The target is a DUF6985 domain-containing protein from Eubacteriales, possibly a single domain of it.

Target sequence (residues cited without a prefix): MIPNVHKNSIFWEGNIRLHDWDEYFGRELKIILNIGGDSIVDEVTALHKKGYDFLIAEQARILHTVIEAIFDKYPVWQEEYGYEGKEKEILMPDIDNKNELNQLIYPIKIFIMDVEKDGFPYIGIQFDCKWDQEHGVGVMLYKDNVVDIGGSDTAFMSWIAEEDKNRKKS

Starting antibody Fv (heavy chain H: and light chain L:, each numbered sequentially): VH: EVKLQQSGAELARPGTSVKLSCKASGYTFTSHRIQWIKQRPGQGLEWIGAVYPLYGLGRFSQKFKGKATLTADKSSSTAYMQLSSLSSEDSAVYFCAREYRNEYTDSSGGLGYWGQGTSVTVSA VL: DIVMTQSQKFMSTSIGDRVSITCKASQNVKHYVAWYQQKPGQSPKLLIYSATNRHTGVPDRFIGSESGTDFTLTISNMQSEDLADYFCQQDYGNRYAFGAGTKLELK

Structure prediction before any mutation:
């Protein structure tokens, strides 16, 4: 059983509290926990519980991995979005270190995927971000590894996890 | 239910300005951009720009920079587009639109909600 | 700026046919491509978002696919109500661009 998770009309959802994340963002976060991602799940299983326990136990390390990935992509995204002047200053300012991301992104949802590899579920993390109100930021993880990073749907589309699971690449 | 209600048809003379409105309902107005799209008769769709109601910022395609001004009024949940220095090239239907977001899966993309369009006719 | 190219302005087809409309992006836009249907006098209607996801209420015969920067909308069993204009659109990086459109016509 995962605490504070219940089935609504379609999905198993609830709340998760990650105290190390609250500390990084400087406020009490309201993070929704979803079981299954874009998949309809009949019941919460031991697989999902394993993902939840990993989130709780390794929350500081997971946060570090995700922030590092976003920070590494941020200059590339700055060029792609191409904001200038006042728009850049407000939405995508230059930053010197990854701690400055705490003012630019906001974690809103975490997905324990139904897709698994070697008995461990993929985990997606969705953020709102200042520079892209429509798409946000999404990260798909397998344990400590960033599988993919992009817009919010990267955090919950099962095909992204399936592609990694089945991928033969470096 | 998300709804975008646009203002009525405009008939204008060259060199003047018009201001079009797009009233949003059924969602939190500041949570999504409002996009503006131009379509000349028998022509394709052309992105003009978007307004961020939360910040009061507009972003424009390069072609429409200086031609269009985008604003938003949070208190009335209404987005506005002003077209200046009108010419016959500005005669078109203008749409406002908002992104689609699946309320169950939170998946998003594309423009799922469109206003009915506002016809602007510029004639001498 | 990103350009979305629909090389076919018109396509002739028959009821029941399989029709494929193509769109090419001038650079990598990942899966952030949408497809729209528009009939005369109407607002565009979203068919496909994120390259492959059908919008609510869109029939299963509409299939979106991608390969690199090439995007395809396929109609697997063309119906009379499918005669319309079709536009691709990218929304990567908050810079929207539409293709010029493809009109489906009866042979």
């Amino acid at each position: 059983m995962i605490p504070n998770v219940h089935k609504n009309s379609i999905f198993w959802e609830g709340n998760i509290r990650l105290h190390d994340w609250d500390e990084y963002f400087g406020r009490e976060l309201k993070i929704i926990l979803n079981i299954g991602g874009d998949s309809i799940v009949d019941e919460v299983t031991a697989l999902h519980k394993k993902g939840y326990d990993f989130l709780i136990a390794e929350q500081a390390r997971i946060l570090h991995t995700v922030i590092e990935a976003i920070f590494d992509k941020y200059p590339v995204w700055q060029e792609e979005y191409g904001y200038e002047g006042k728009e850049k200053e407000i939405l995508m300012p230059d930053i010197d270190n990854k701690n400055e991301l705490n003012q630019l992104i906001y974690p809103i949802k975490i997905f324990i995927m139904d897709v698994e590899k070697d008995g461990f579920p993929y985990i997606g993390i969705q953020f709102d971000c200042k520079w892209d109100q429509e798409h946000g930021v999404g990260v798909m993880l397998y344990k400590d590894n960033v599988v993919d990073i992009g817009g919010s749907d990267t955090a919950f589309m099962s095909w992204i996890a399936e592609e990694d699971k089945n991928r033969k690449k470096s | 239910e998300v709804k975008l209600q646009q203002s009525g048809a405009e008939l204008a003379r060259p060199g003047t300005s018009v201001k079009l409105s797009c009233k949003a309902s059924g969602y939190t107005f500041t949570s999504h951009r409002i996009q503006w799209i131009k379509q000349r008769p028998g022509q394709g769709l052309e992105w003009i720009g978007a307004v961020y109601p939360l910040y009061g910022l507009g972003r424009f395609s390069q072609k429409f920079k200086g031609k269009a001004t985008l604003t938003a009024d949070k208190s009335s949940s209404t987005a506005y587009m002003q077209l200046s220095s009108l010419s016959s090239e500005d005669s078109a239907v203008y749409f406002c639109a908002r992104e689609y977001r699946n309320e169950y899966t939170d998946s998003s993309g594309g423009l799922g909600y469109w206003g009915q369009g506002t016809s602007v006719t510029v004639s001498a | 700026d990103i350009v979305m190219t629909q090389s076919q302005k018109f396509m002739s087809t028959s009821i029941g046919d399989r029709v494929s409309i193509t769109c090419k992006a001038s650079q990598n836009v990942k899966h952030y491509v949408a497809w729209y249907q528009q009939k005369p006098g109407q607002s565009p209607k979203l068919l496909i978002y994120s390259a492959t996801n059908r919008h609510t209420g869109v029939p299963d015969r509409f299939i979106g696919s991608e390969s690199g920067t090439d995007f395809t909308l396929t109609i697997s069993n063309m119906q009379s109500e499918d005669l319309a204009d079709y536009f691709c659109q990218q929304d990567y990086g908050n810079r929207y661009a539409f293709g010029a459109g493809t009109k489906l016509e009866l042979k």

All structures and binding effects described here are computed predictions rather than measurements.

The first candidate changes R to F at position H:33, in CDR-H1, and computed binding stays about level. The arginine forms a salt bridge with E134 and a hydrogen bond to Y83. The phenylalanine lies against D22, G26, R27 and E28 in a different pose, so the tie says little about the original site. The starting design remains the running best.

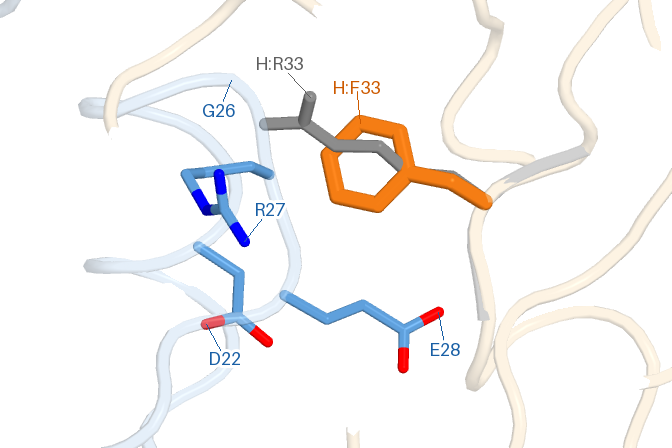
R to F at H:33 near D22, G26, R27 and E28, with the old binder laid onto the new pose (old side chain gray, new orange, target residues blue). The close-ups each come from a single predicted structure, whose polar contacts are dashed; the text counts only contacts that most of the models share.

Pairing G to S at position L:93 with R to E at position L:95, both in CDR-L3, is predicted to impair binding severely. In the running best, L:G93 grazes E80 and Y81, and L:R95 hydrogen-bonds to the E80 backbone. The candidate has no reliable pose. A negative charge near E80 could be unfavorable, but neither edit is tested alone.

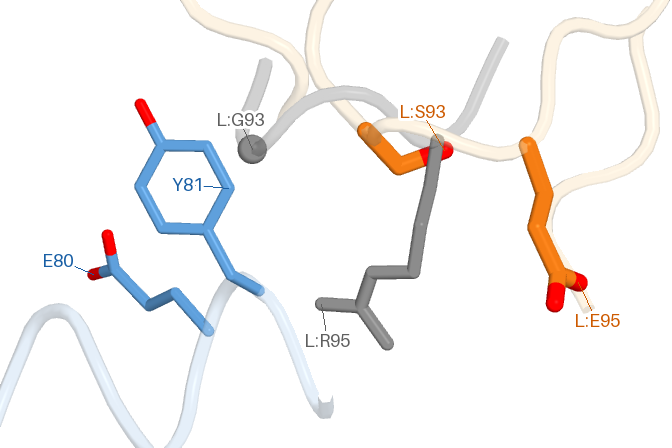
G to S at L:93 and R to E at L:95, with E80 and Y81.

With S to H at position H:108, in CDR-H3, computed binding goes up. The serine only brushes E134, H135 and D153, whereas the larger histidine rests against D153 and probably fills the space better. Elsewhere, H:H32 gains a hydrogen bond to E134 as H:Q35 loses one, and H:R33 gains a salt bridge with D132. This candidate becomes the running best.

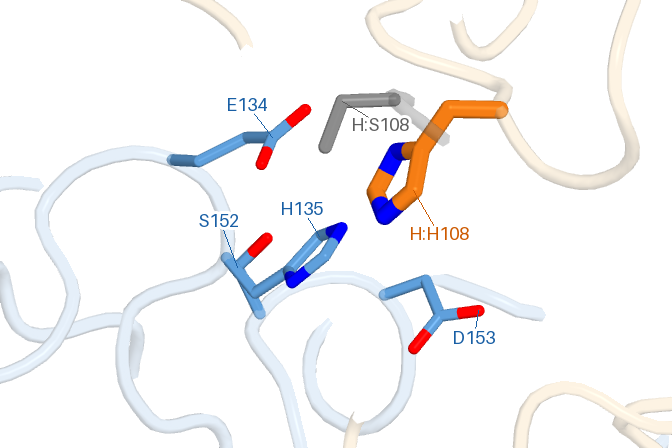
S to H at H:108, with E134, H135, S152 and D153.

The next candidate combines Y to I at position L:32 (CDR-L1) with Y to F at position L:92 (CDR-L3), and computed binding drops steeply. Beforehand, L:Y32 hydrogen-bonds to D153 and L:Y92 makes marginal contact with E80. Afterward, no pose can be assigned with confidence. Both edits remove a hydroxyl beside an acidic target residue, a plausible cost, although their shares cannot be separated.

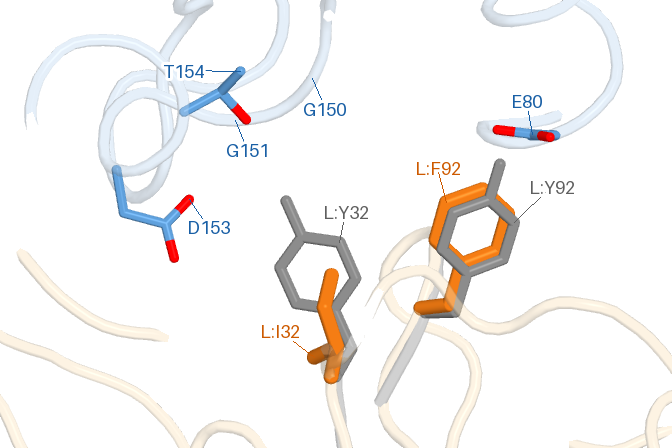
Y to I at L:32 and Y to F at L:92, laid onto the earlier design's pose, with E80, G150, G151, D153 and T154.

Changing R to N at position H:33 is predicted to improve binding. The arginine's salt bridges with D132 and E134 disappear, and the asparagine only skims Q133 and E134, so the local contacts do not explain the gain. A shorter side chain may let its neighbors settle: H:Y52 regains contact with L91, H:E99 meets E134, and H:D106 hydrogen-bonds to Q126. The edit joins H:H108 in the running best.

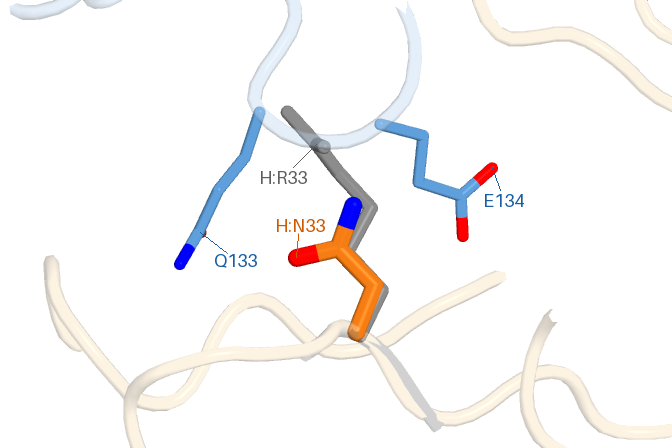
R to N at H:33, with Q133 and E134 and the old binder laid onto the new pose.

Computed binding goes down with N to T at position L:94, in CDR-L3. Both residues lie against Y81, but only the asparagine hydrogen-bonds to Y83, perhaps because its amide reaches farther than the threonine hydroxyl. The bond between H:H108 and H135 is also lost. The asparagine stays.

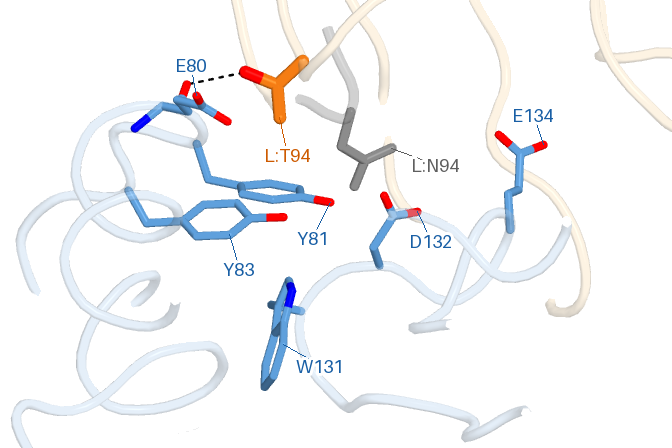
N to T at L:94, with E80, Y81, Y83, W131, D132 and E134.

Combining D to G at position H:106, in CDR-H3, with the same N to T at position L:94 is predicted to diminish binding sharply. The Y83 bond again disappears. In addition, the aspartate's hydrogen bond to Q126 is lost, and its contact with F156 dwindles. Because the drop exceeds that of the threonine alone, H:D106 appears to contribute, through these contacts or by restraining a loop that glycine would loosen.

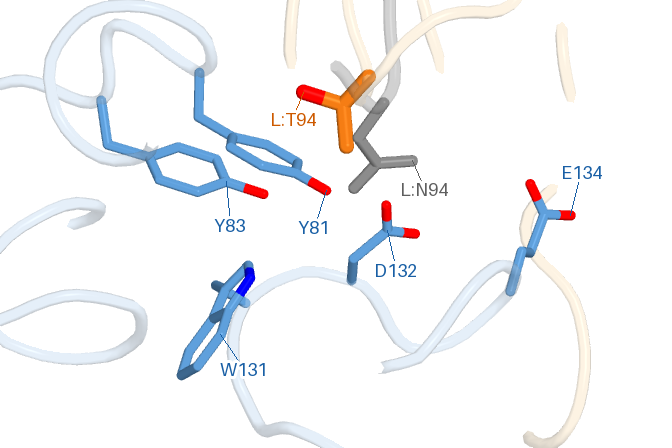
N to T at L:94, with Y81, Y83, W131, D132 and E134.

Together, Y to R at position H:104 (CDR-H3) and G to N at position L:93 are predicted to boost binding. The arginine preserves the tyrosine's contact with I10 and adds a hydrogen bond to S9. Where the glycine hardly reaches Y81, the asparagine sits against it and hydrogen-bonds to the E80 backbone. Either edit could supply the gain, and both are carried into the running best.

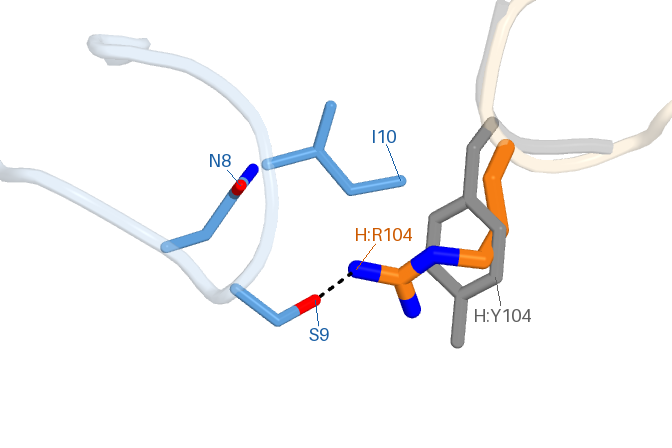
Y to R at H:104, with N8, S9 and I10.

For Y to R at position L:32 together with N to S at position L:93, computed binding falls a long way. The tyrosine lies against H135 and hydrogen-bonds to D153 and the G151 backbone, while the arginine offers only a salt bridge with D153. The serine loses the asparagine's hold on E80 and Y81, and H:H108 loses its bonds to E134 and H135. The added charge pairing does not appear to compensate, though the loss cannot be assigned to one edit.

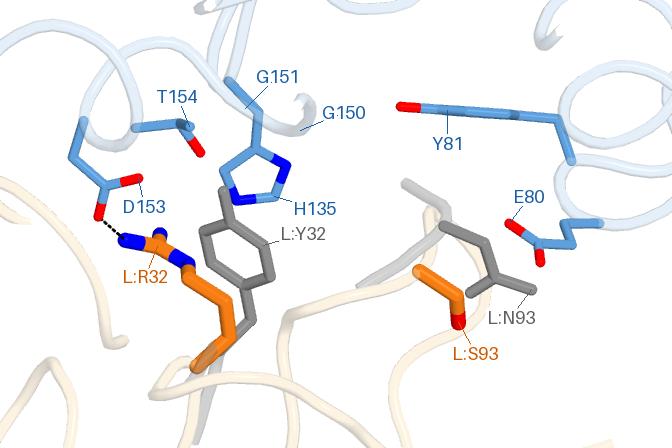
Y to R at L:32 and N to S at L:93, with E80, Y81, H135, G150, G151, D153 and T154.

An edit of D to I at position L:91, in CDR-L3, is predicted to impair binding. The aspartate sits close to the similarly charged E134, but it also hydrogen-bonds to H135. The isoleucine makes no lasting target contact, and H:Q35 loses its bond to E134. Bonding to H135 therefore seems worth more than relief from the repulsion, and the aspartate is retained.

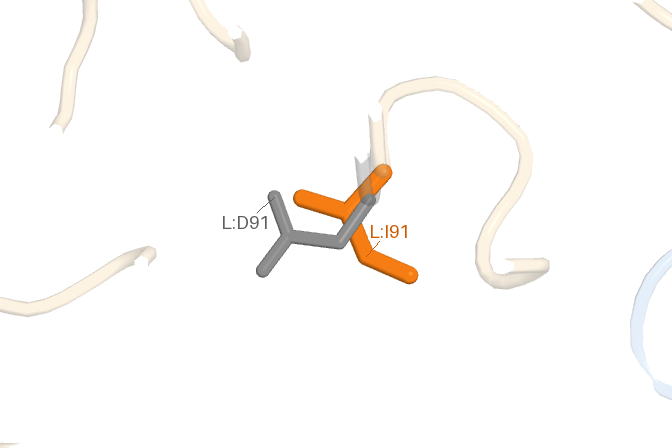
D to I at L:91, with the old binder laid onto the new pose and no target residue near enough to draw.

Replacing E with I at position H:99, in CDR-H3, leaves computed binding essentially unchanged. The isoleucine keeps the glutamate's contact with E134 without bringing a second negative charge. Any benefit may be offset by the loss of hydrogen bonds from H:Q35 and H:H108 to E134. The running best keeps the glutamate.

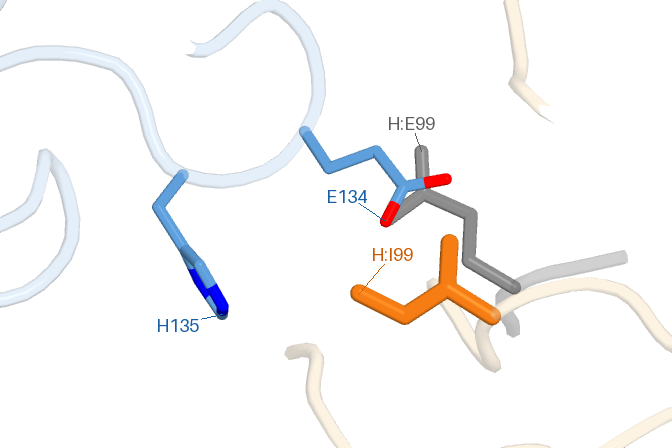
E to I at H:99, with E134 and H135.

The candidate with L to F at position H:57 (CDR-H2) and K to R at position L:30 (CDR-L1) is predicted to bind about as well as the running best. The phenylalanine covers E87, I90 and L91 as the leucine does, but misses K86. The arginine retains the lysine's salt bridge with D148 and bond to the I149 backbone, and adds a hydrogen bond to T154. Each edit preserves its position's chemistry, which may explain the tie, and neither is adopted.

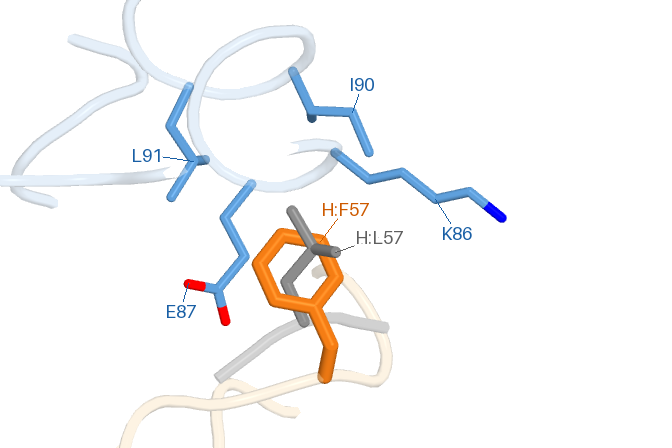
L to F at H:57, with K86, E87, I90 and L91.

When L to G at position H:54 accompanies L to D at position H:57, both in CDR-H2, computed binding goes down. H:L54 has only a slight contact with Q133, which the glycine gives up. H:L57 covers the helical residues K86, E87, I90 and L91, whereas the aspartate just grazes I90. H:Y52 and H:Y55 also leave L91. A carboxylate probably suits this greasy patch beside E87 poorly, but the glycine may contribute too.

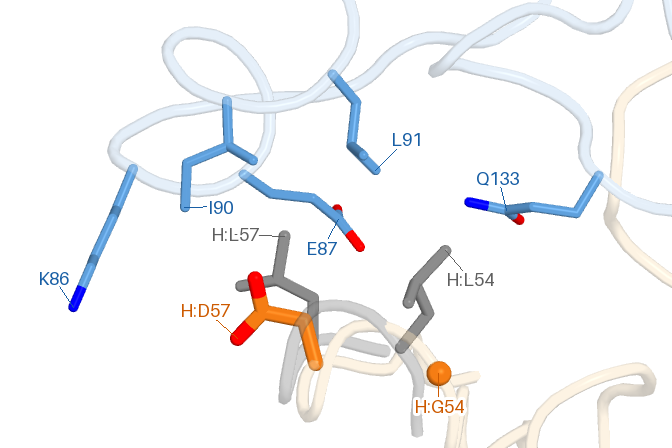
L to G at H:54 and L to D at H:57, with K86, E87, I90, L91 and Q133.

Little happens to computed binding with N to I at position L:93. The isoleucine gives up the hydrogen bond to the E80 backbone but rests against both E80 and Y81. This suggests that nonpolar contact can stand in for that bond. The asparagine remains in the running best.

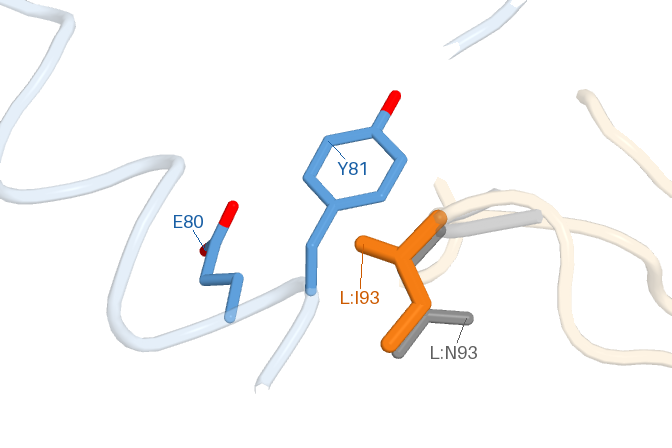
N to I at L:93, with E80 and Y81.

An edit of S to T at position L:50, in CDR-L2, is predicted to have no appreciable effect on binding. Both small hydroxyl residues lie at the fringe of D153, so the extra methyl group apparently finds little to engage. L:N94 gains a bond to the W131 backbone, but the edit is not kept.

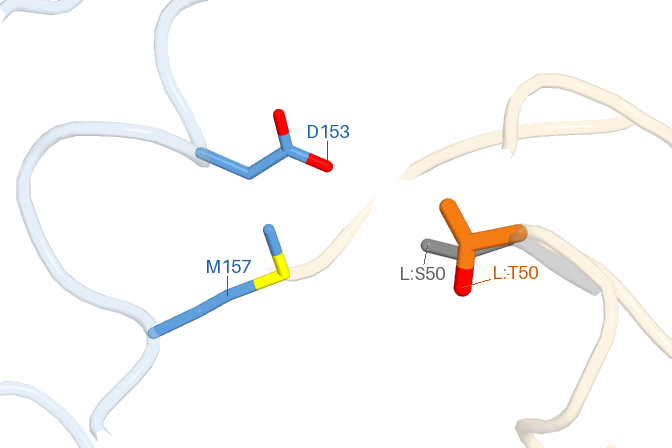
S to T at L:50, with D153 and M157.

Changing Y to D at position H:52, in CDR-H2, is predicted to diminish binding. The tyrosine ring lies against L91, while the short, charged aspartate only brushes Q133. Hydrogen bonds from H:R59 to the Y81 backbone and from H:R104 to S9 also disappear, suggesting that the ring helps seat the wider interface. The tyrosine stays.

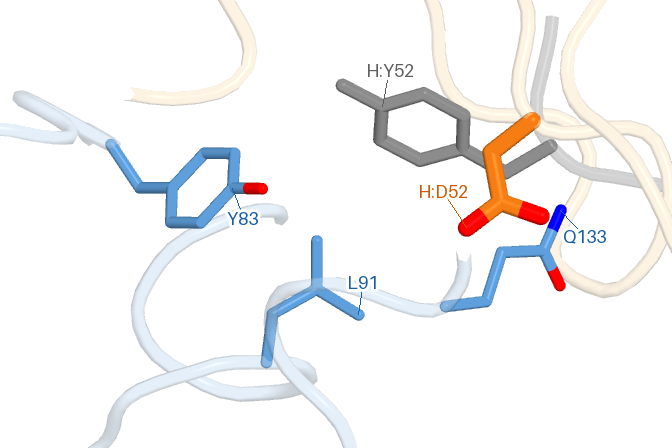
Y to D at H:52, with Y83, L91 and Q133.

The best design overall carries R to N at H:33, Y to R at H:104, S to H at H:108 and G to N at L:93. Its interface is modelled with confidence, and its computed binding is far above that of the starting design.

Final sequence: VH: EVKLQQSGAELARPGTSVKLSCKASGYTFTSHNIQWIKQRPGQGLEWIGAVYPLYGLGRFSQKFKGKATLTADKSSSTAYMQLSSLSSEDSAVYFCAREYRNERTDSHGGLGYWGQGTSVTVSA VL: DIVMTQSQKFMSTSIGDRVSITCKASQNVKHYVAWYQQKPGQSPKLLIYSATNRHTGVPDRFIGSESGTDFTLTISNMQSEDLADYFCQQDYNNRYAFGAGTKLELK

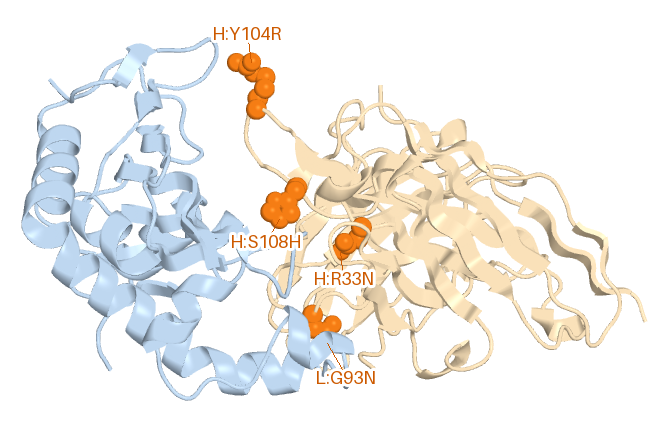
The final complex, with the target pale blue, the binder pale orange and side chains that differ from the start as orange spheres.

For this target, the predictions favor aromatic or hydrophobic side chains at H:52 and H:57, against the helix bearing I90 and L91, and disfavor aspartate there. Around E134, H135 and D153, they favor hydrogen-bonding residues: histidine at H:108, aspartate at L:91 and, on evidence from paired edits, tyrosine at L:32. Asparagine is preferred over arginine at H:33, and removing negative charge at H:99 or L:91 brings no predicted gain.

Near E80, Y81 and Y83, the models favor asparagine over threonine at L:94 and accept asparagine or isoleucine at L:93. Aspartate at H:106 facing Q126, arginine at H:104 facing S9 and I10, and a basic residue at L:30 facing D148 complete the preferred pattern, although none is tested alone. The combinations with the largest predicted losses, and so the ones to avoid, replace L:Y32, put glycine at H:106 or put glutamate at L:95.